# Minibinder design against a bacterial HPt domain-containing protein

Target, a bacterial HPt domain-containing protein: MITVDKLNTFGANTAEGLARCFGNEALYLKLVATIPGEGNFDKLKDSIAAKDKKNAFEAAHALKGVLGNLSLTPIYTPVAEITELLRSETDMDYKSLLGTILEKKDELSRLCAD

Starting binder, 73 residues: SEVERDYMRRLKPLRKQIRPLAKKADEAQKKVEKAAEEGDEAGKKAAEEVLAEIEKDLDPLAPKLIQLWREPP

The predicted pose of the binder on its target:
Amino acid sequence: MITVDKLNTFGANTAEGLARCFGNEALYLKLVATIPGEGNFDKLKDSIAAKDKKNAFEAAHALKGVLGNLSLTPIYTPVAEITELLRSETDMDYKSLLGTILEKKDELSRLCAD
Amino acid sequence: SEVERDYMRRLKPLRKQIRPLAKKADEAQKKVEKAAEEGDEAGKKAAEEVLAEIEKDLDPLAPKLIQLWREPP
Repeated sequence: MITVDKLNTFGANTAEGLARCFGNEALYLKLVATIPGEGNFDKLKDSIAAKDKKNAFEAAHALKGVLGNLSLTPIYTPVAEITELLRSETDMDYKSLLGTILEKKDELSRLCAD
Repeated sequence: SEVERDYMRRLKPLRKQIRPLAKKADEAQKKVEKAAEEGDEAGKKAAEEVLAEIEKDLDPLAPKLIQLWREPP
């Protein structure tokens, strides 16, 4: 079961995330628990594999919005970075940055599964 | 910008709905915890029923908030 303490250890800024949830811990934890299942992680992965920077940007931008409001910093930081690189259509290999994003999402998934 | 104003136009009513429910649910949860610490089983059950009623209204709003956050300016 996910807790505020586990999220702090993960690196989330839970004070900010709780504020976005009106101080309600149960609401915050419920919303955080939905993040491993966000479909935009798969869309981002698939779009990068297809070299579809437009759809990859759309997926990253949506993830950035949700992750930012929940202050899930370890996932948010690389997502915000890839969002800006995709926005400017930077010609580079995105696989390493994507790998970091998915690894941090999987770490959160394991915490939520406890 | 117009995108930012539209986002806030959609966010503000949702926050207005959620904030009081979230605050009431938090208060009910504290009563559950206090009753449990005191061994007051009747008080705990009563507070749990209040919390469940608030959650009926709050739970459908949570997905709407997440969806709006997916559409940032």

The site was a mostly helical surface. The binder's first helix lay against the target loop from Phe22 to Asn24, its second crossed the target's Lys30, Leu31, Glu38, Val66, Asn69 and Leu70, and its C-terminal tail reached the target's His61 and Gly65.

All structures and outcomes here were computed by structure prediction, not measured. Each mutant was built on the running best and compared with it, beginning with the starting binder. Swaps always refer to binder residues.

## 1. Arg19Glu, Lys23Glu, Pro72Asn

These swaps left predicted binding about the same. In the first helix, Glu19 still rested on the target's Phe22, while Glu23 lost the lysine's hydrogen bond to that residue's backbone. In the tail, Asn72 hydrogen-bonded to the target's His61, where proline had only packed. Loss and gain may have cancelled, or neither mattered much.

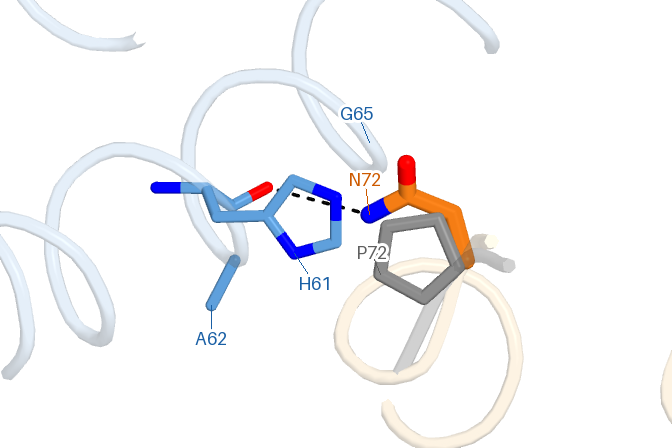
Pro72Asn beside the target's His61 and Gly65, with the old side chain gray, the new one orange and target residues blue. Only one of the repeated predictions is pictured each time, with dashes for its possible hydrogen bonds; some don't hold up in repeat predictions, and the text doesn't count them.

## 2. Lys23Ala, Trp69Glu

The modelled interaction got weaker. Trp69, in the second helix, had packed against the target's Leu31, Val66, Asn69 and Leu70 and hydrogen-bonded to Asn69. Glutamate met only the target's His61, and the binder shifted, breaking its Arg70 salt bridge to the target's Glu38. Ala23 also lost the lysine's hydrogen bond, but mutant 1 had tolerated that, so putting a charge on a hydrophobic patch was the likelier cause.

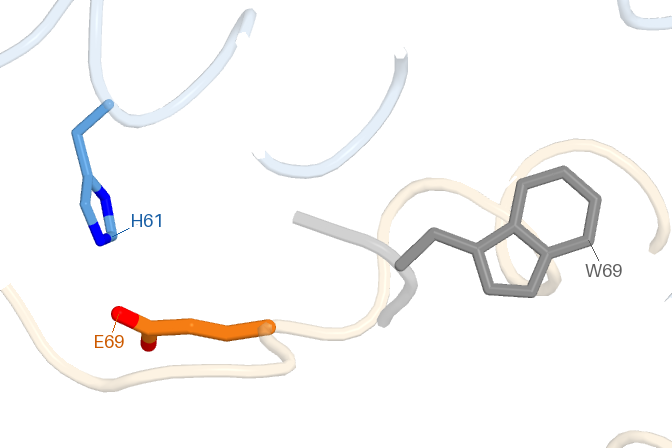
Trp69Glu near the target's His61, with the old binder laid onto the new pose.

## 3. Asp26Asn, Ala62Val, Arg70Lys

Predicted stability hardly moved. Asn26, in the first helix, hydrogen-bonded to the target's Asn24 and Phe22 backbone, though the binder's Ala22 stopped packing on Asn24. In the second helix, Val62 reached the target's Leu31, and Lys70 preserved the salt bridge to the target's Glu38, suggesting that either long, positive side chain could serve.

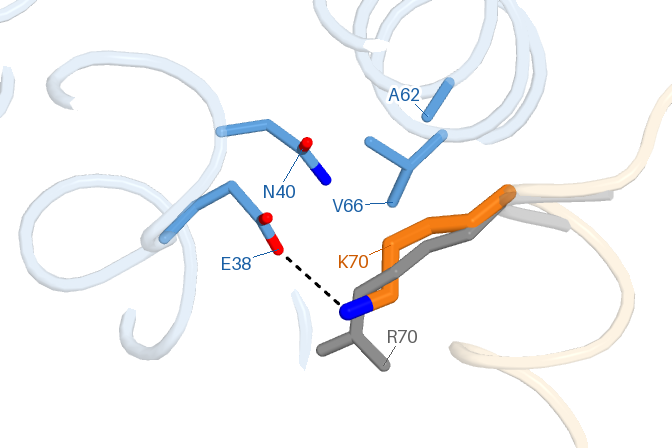
Arg70Lys among the target's Glu38, Asn40, Ala62 and Val66.

## 4. Ala25Val, Ala62Gln, Pro73Asn

This mutant was predicted to destabilize the complex severely. Val25, in the first helix, only grazed the target, and the terminal Asn73 lost proline's backbone hydrogen bond to the target's His61. Gln62 pressed against the target's Leu27, Lys30 and Leu31, which alanine had at most brushed. A polar amide between leucines may have been costly, but no swap was isolated.

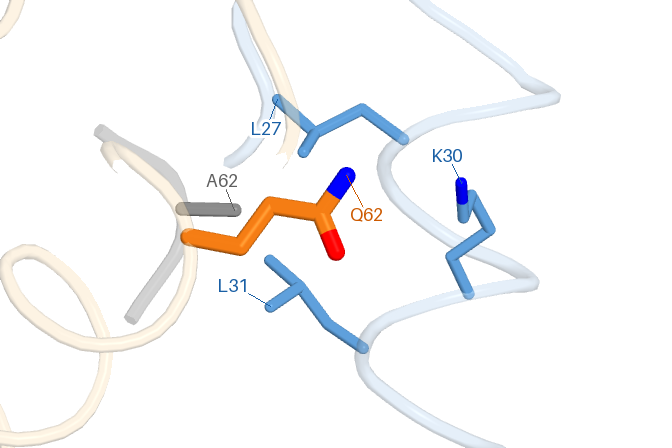
Ala62Gln against the target's Leu27, Lys30 and Leu31.

## 5. Asp26Ser, Asp59Phe

The pair was predicted to strengthen binding and became the running best. Ser26 hydrogen-bonded to the target's Asn24, which aspartate had scarcely reached. In the second helix, Phe59 traded a salt bridge with the target's Lys30 for packing on that lysine and Leu27. An aromatic ring can cover both a leucine and a lysine's hydrocarbon stem, plausibly outweighing an exposed ion pair, although either swap could have supplied the gain.

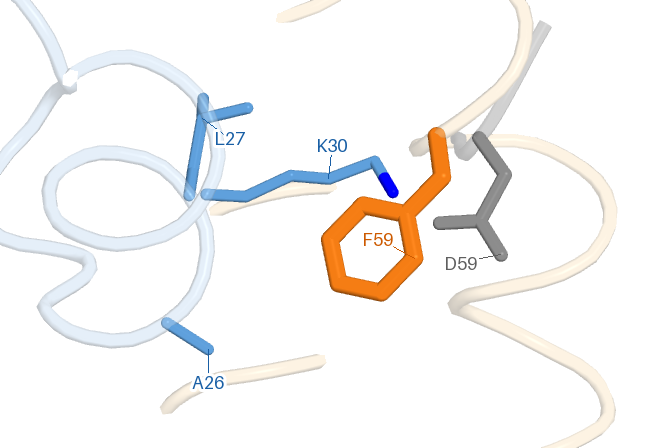
Asp59Phe beside the target's Ala26, Leu27 and Lys30.

## 6. Arg15Ala, Ser26Gly, Pro72Met

The modelled interaction was essentially unchanged. Ala15, in the first helix, still touched the target's Phe22. Gly26 gave up the hydrogen bond to the target's Asn24, and Met72 kept the target's Gly65 but left His61. Small packing gains elsewhere may have compensated; still, the serine's bond looked dispensable.

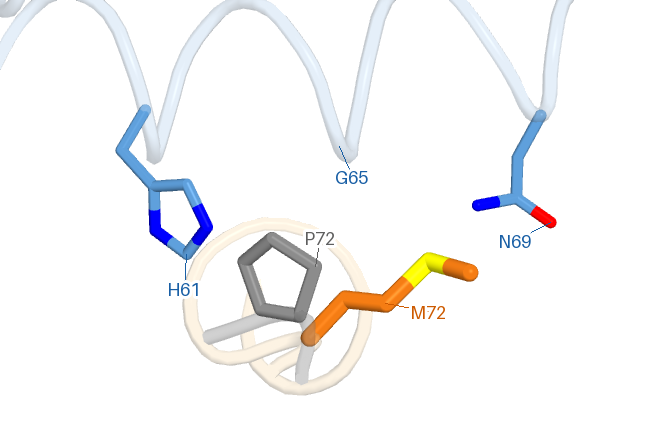
Pro72Met near the target's His61, Gly65 and Asn69.

## 7. Arg19Thr, Glu55Asp, Leu58Met

Predicted binding weakened. The short Thr19 largely withdrew from the target's Phe22, and the binder's Ala22 lost its packing there too. In the second helix, Asp55 and Met58 replaced residues that had only skimmed the target. Thinner coverage of the Phe22 ring was a possible cause, though an uncertain one.

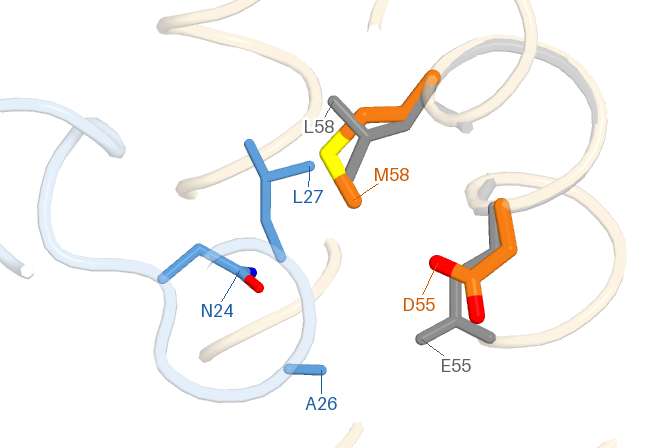
Leu58Met and Glu55Asp near the target's Asn24, Ala26 and Leu27.

## 8. Trp69Glu, Pro72His, Pro73His

The modelled interaction got far weaker, and the binder could no longer be placed reliably. The swaps removed both the tryptophan from the target's hydrophobic patch and the prolines beside the target's His61. The outcome echoed mutant 2, but new contacts could not be read.

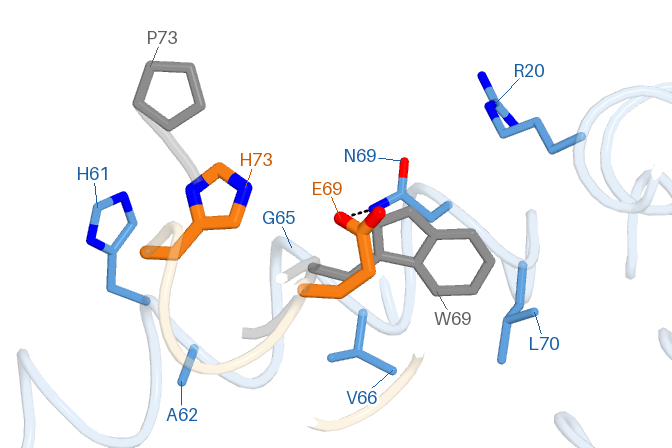
Trp69Glu and Pro73His with target residues including His61, Val66, Asn69 and Leu70.

## 9. Arg15Gln, Ile18Met, Pro72Glu

These swaps were predicted to stabilize the complex, and all were carried into the new running best. Gln15 stayed on the target's Phe22, while the longer, flexible Met18, also in the first helix, spanned Phe22 and the target's Leu27. Glu72 hydrogen-bonded to the target's Asn69 and, through its backbone, to His61, a link that the binder's Pro73 gave up. The binder's Trp69 also gained packing on the target's Arg20. Broader hydrophobic contact and a better-attached tail could both have helped.

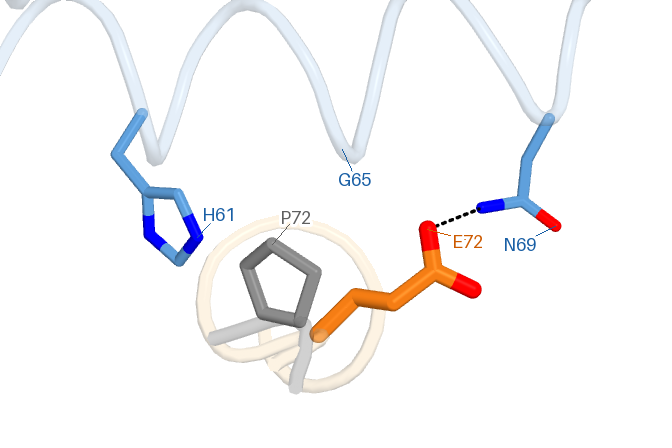
Pro72Glu beside the target's His61, Gly65 and Asn69.

## 10. Ala22Val, Glu72Asp

This combination was predicted to weaken binding. Val22, in the first helix, still packed on the target's Phe22 and Asn24 but lost alanine's backbone hydrogen bond to Asn24. Asp72 held the target's Asn69 but released His61. Either loss could have been responsible.

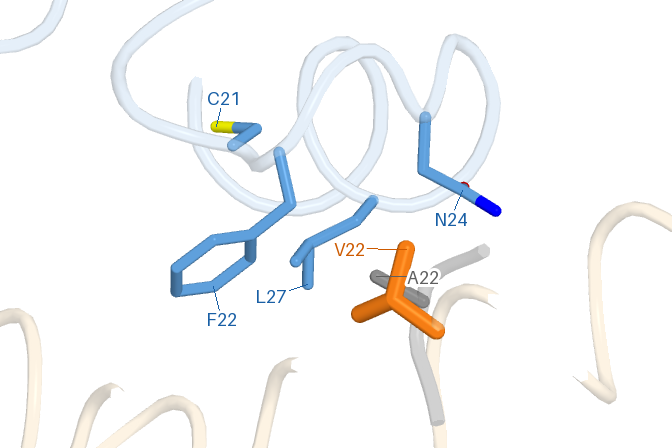
Ala22Val beside the target's Cys21, Phe22, Asn24 and Leu27.

## 11. Gln15Arg, Ala22Val

The complex was predicted to be less stable. Arg15 kept the target's Phe22 and added a hydrogen bond to the target's Arg20 backbone, but Val22 again lost the bond to the target's Asn24, and the binder's Phe59 came off the target's Leu27. With valine common to mutants 10 and 11, its branched side chain probably hindered close approach to the loop.

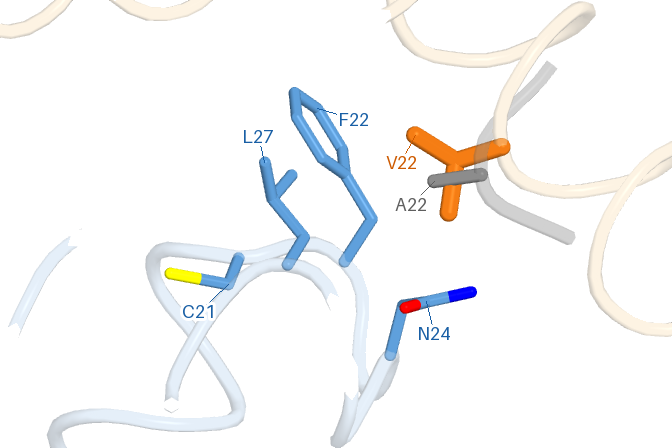
Ala22Val with the target's Cys21, Phe22, Asn24 and Leu27.

## 12. Trp69Gln, Arg70Tyr

Predicted binding fell sharply. Gln69 touched only the target's Asn69, abandoning Arg20, Leu31, Val66 and Leu70. Tyr70 still packed on the target's Ala62 and Val66, but offered Glu38 a hydrogen bond in place of a salt bridge. Hydrophobic coverage and charge pairing went together, so their costs could not be separated.

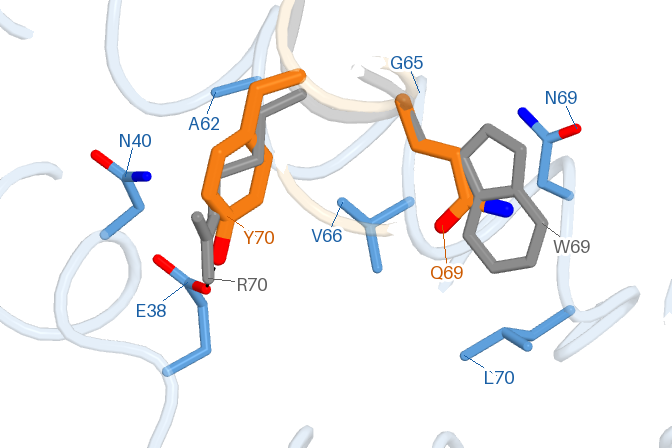
Trp69Gln and Arg70Tyr among target residues including Glu38, Val66, Asn69 and Leu70.

## 13. Phe59Tyr, Ile66Phe

These second-helix swaps made little difference to predicted binding. Tyr59 lay on the target's Leu27 and Lys30 as phenylalanine had. Phe66 kept isoleucine's contacts with the target's Leu31 and Val66 and extended to Ile35. There seemed to be room for a ring, but no clear reward.

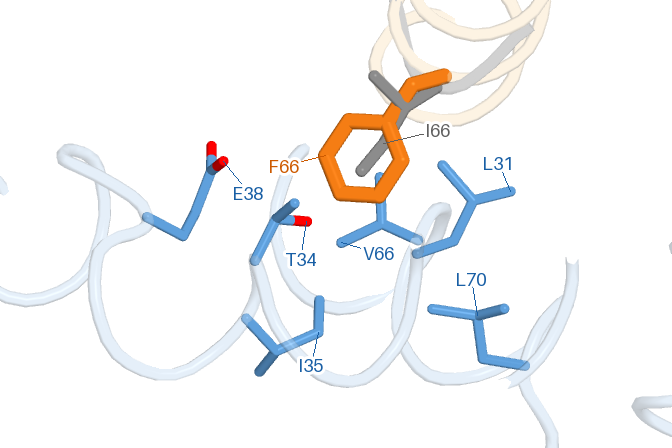
Ile66Phe near the target's Leu31, Ile35 and Val66.

## 14. Ala22Leu, Pro73Asn

The modelled interaction became much weaker. Leu22 packed on the target's Phe22 and Asn24 without the backbone hydrogen bond, while the binder's Arg19 and Ser26 lost their hold on that loop, consistent with crowding. Asn73, like proline, merely brushed the target's His61. However, mutants 4 and 8 had also replaced Pro73 and fallen steeply, so it may have mattered in a way the contacts did not show.

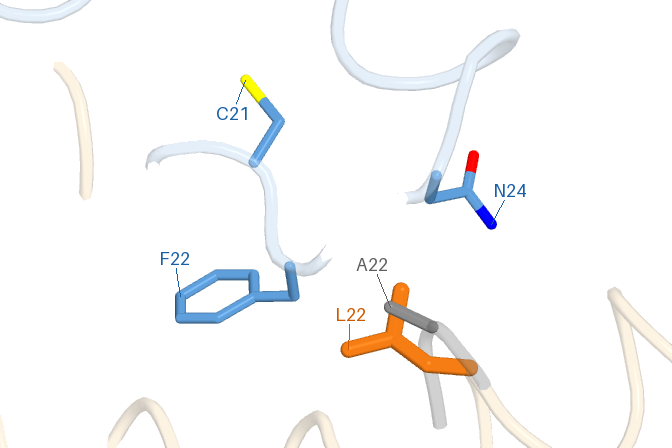
Ala22Leu beside the target's Cys21, Phe22 and Asn24.

## 15. Arg19Glu, Glu55Arg

Reversing both charges left predicted stability about level. Glu19 packed on the target's Phe22, as in mutant 1, and Arg55 stayed at the fringe near the target's Ala26. Considering threonine in mutant 7, position 19 seemed to depend on reach more than charge.

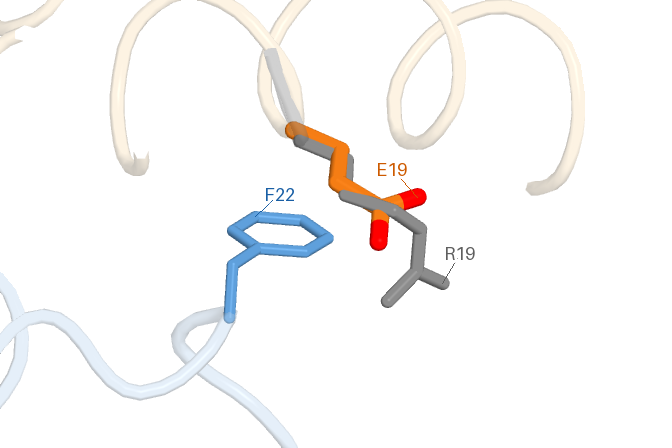
Arg19Glu beside the target's Phe22.

## 16. Ala25Phe, Leu65Phe, Arg70Tyr

The three aromatic swaps were predicted to destabilize the complex greatly. Phe25 gained packing on the target's Ala26, and Phe65, in the second helix, on the target's Phe22 and Leu31. Yet the binder's Ser26 lost its bond to the target's Asn24, and Tyr70 again forfeited the salt bridge to the target's Glu38. Recurring from mutant 12, that lost charge was a likely contributor, though added bulk may also have hurt.

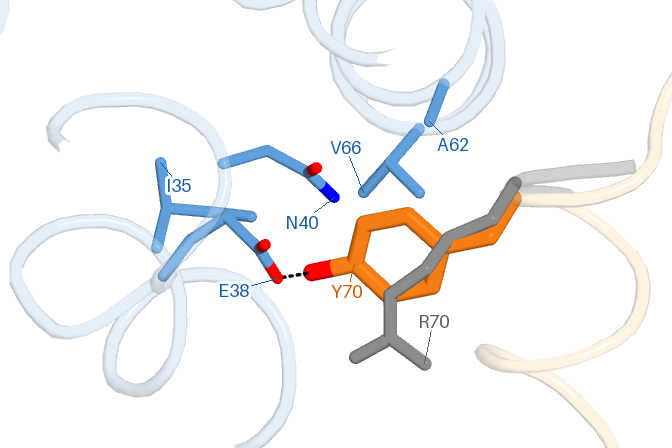
Arg70Tyr among the target's Ile35, Glu38, Asn40, Ala62 and Val66.

## 17. Leu58Phe, Phe59Val

Moving the ring one position earlier weakened the modelled interaction. Phe58 picked up the target's Asn24 and Leu27, but Val59 left Leu27 and scarcely reached the target's Lys30. The binder's Ile66 also lost the target's Leu31. A ring at 58 apparently could not replace one at 59.

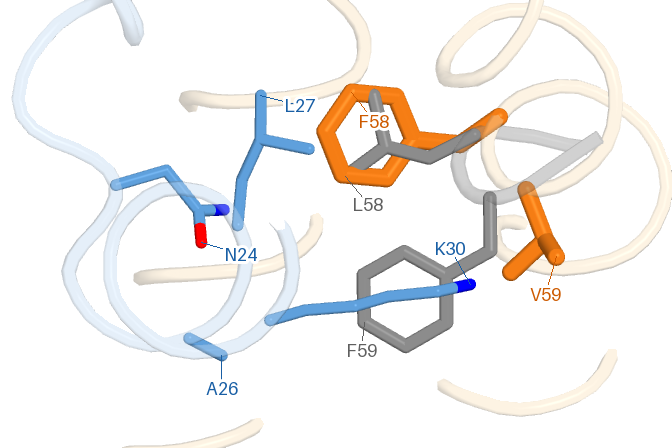
Phe59Val and Leu58Phe near the target's Asn24, Ala26, Leu27 and Lys30.

## 18. Ile54Val, Phe59Tyr, Ile66Met

Predicted binding held steady. Position 54, in the second helix, made no lasting target contact before or after. Tyr59 again covered the target's Leu27 and Lys30, and Met66 matched isoleucine on the target's Leu31 and Val66, as might be expected of conservative swaps.

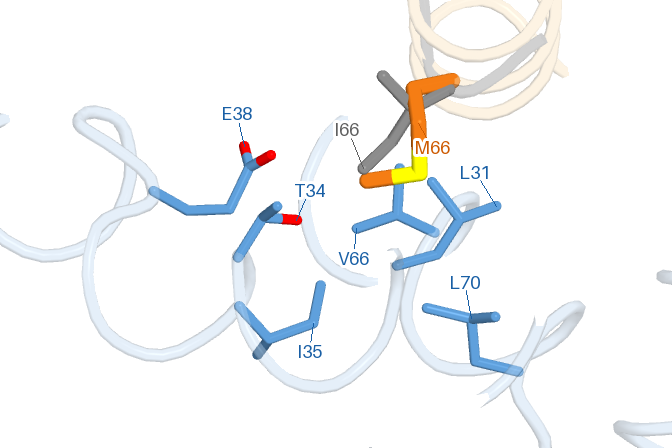
Ile66Met near the target's Leu31, Ile35 and Val66.

## 19. Ser26Asn, Ile66Tyr

The modelled interaction stayed much as it was. Asn26 kept a hydrogen bond to the target's Asn24 and added others to the backbone of the target's Phe22 and Gly23. Tyr66 extended to the target's Ile35 and hydrogen-bonded to Glu38. Meanwhile the binder's Ala22 lost its contacts with Asn24, so the new bonds may only have made up the difference.

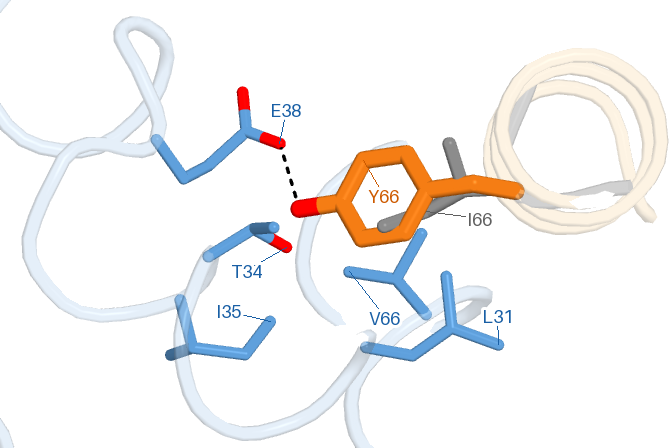
Ile66Tyr among the target's Leu31, Ile35, Glu38 and Val66.

## The best design and what the target wants

Mutant 9 was the best overall, with a confidently modelled interface and stronger predicted binding than the start. It carried Arg15Gln, Ile18Met, Asp26Ser, Asp59Phe and Pro72Glu.

Final binder: SEVERDYMRRLKPLQKQMRPLAKKASEAQKKVEKAAEEGDEAGKKAAEEVLAEIEKDLFPLAPKLIQLWREEP

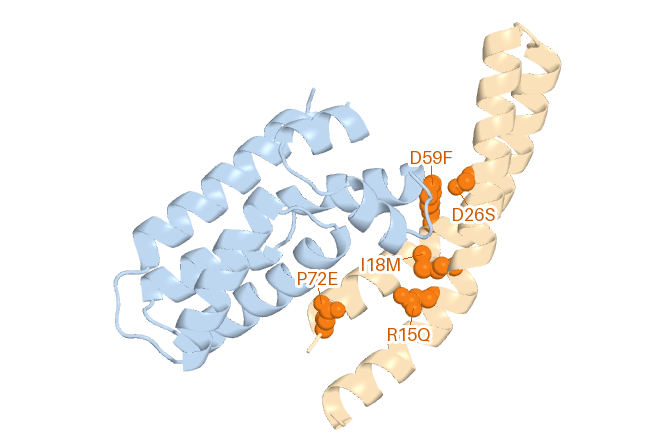
The final complex, with the target pale blue, the binder pale orange and side chains differing from the start as orange spheres.

Because swaps always came in groups, these preferences were inferred from patterns. Along the second helix, the predictions favored tryptophan at binder position 69, over the target's Leu31, Val66 and Leu70, and arginine or lysine at 70, facing the target's Glu38. They favored phenylalanine or tyrosine at 59, across the target's Leu27 and Lys30. Position 66 accepted isoleucine, methionine, phenylalanine or tyrosine.

Around the target's Phe22 loop, the predictions favored a small alanine at binder position 22 and a long side chain of either charge at 19, while 15 and 26 were permissive. Methionine at 18, reaching the target's Leu27, and glutamate at 72, bonding to the target's His61 and Asn69, arrived together in a predicted gain.

The predictions argued against glutamate or glutamine at 69, tyrosine at 70, valine at 59 and larger residues at 22. Enlarging Ala25 or replacing Leu58 or Pro73 also always accompanied weaker predicted binding, with less evident cause. Extra contacts alone were not enough: the favored binder covered the target's hydrophobic patches, paired with its Glu38 and stayed close to its loop.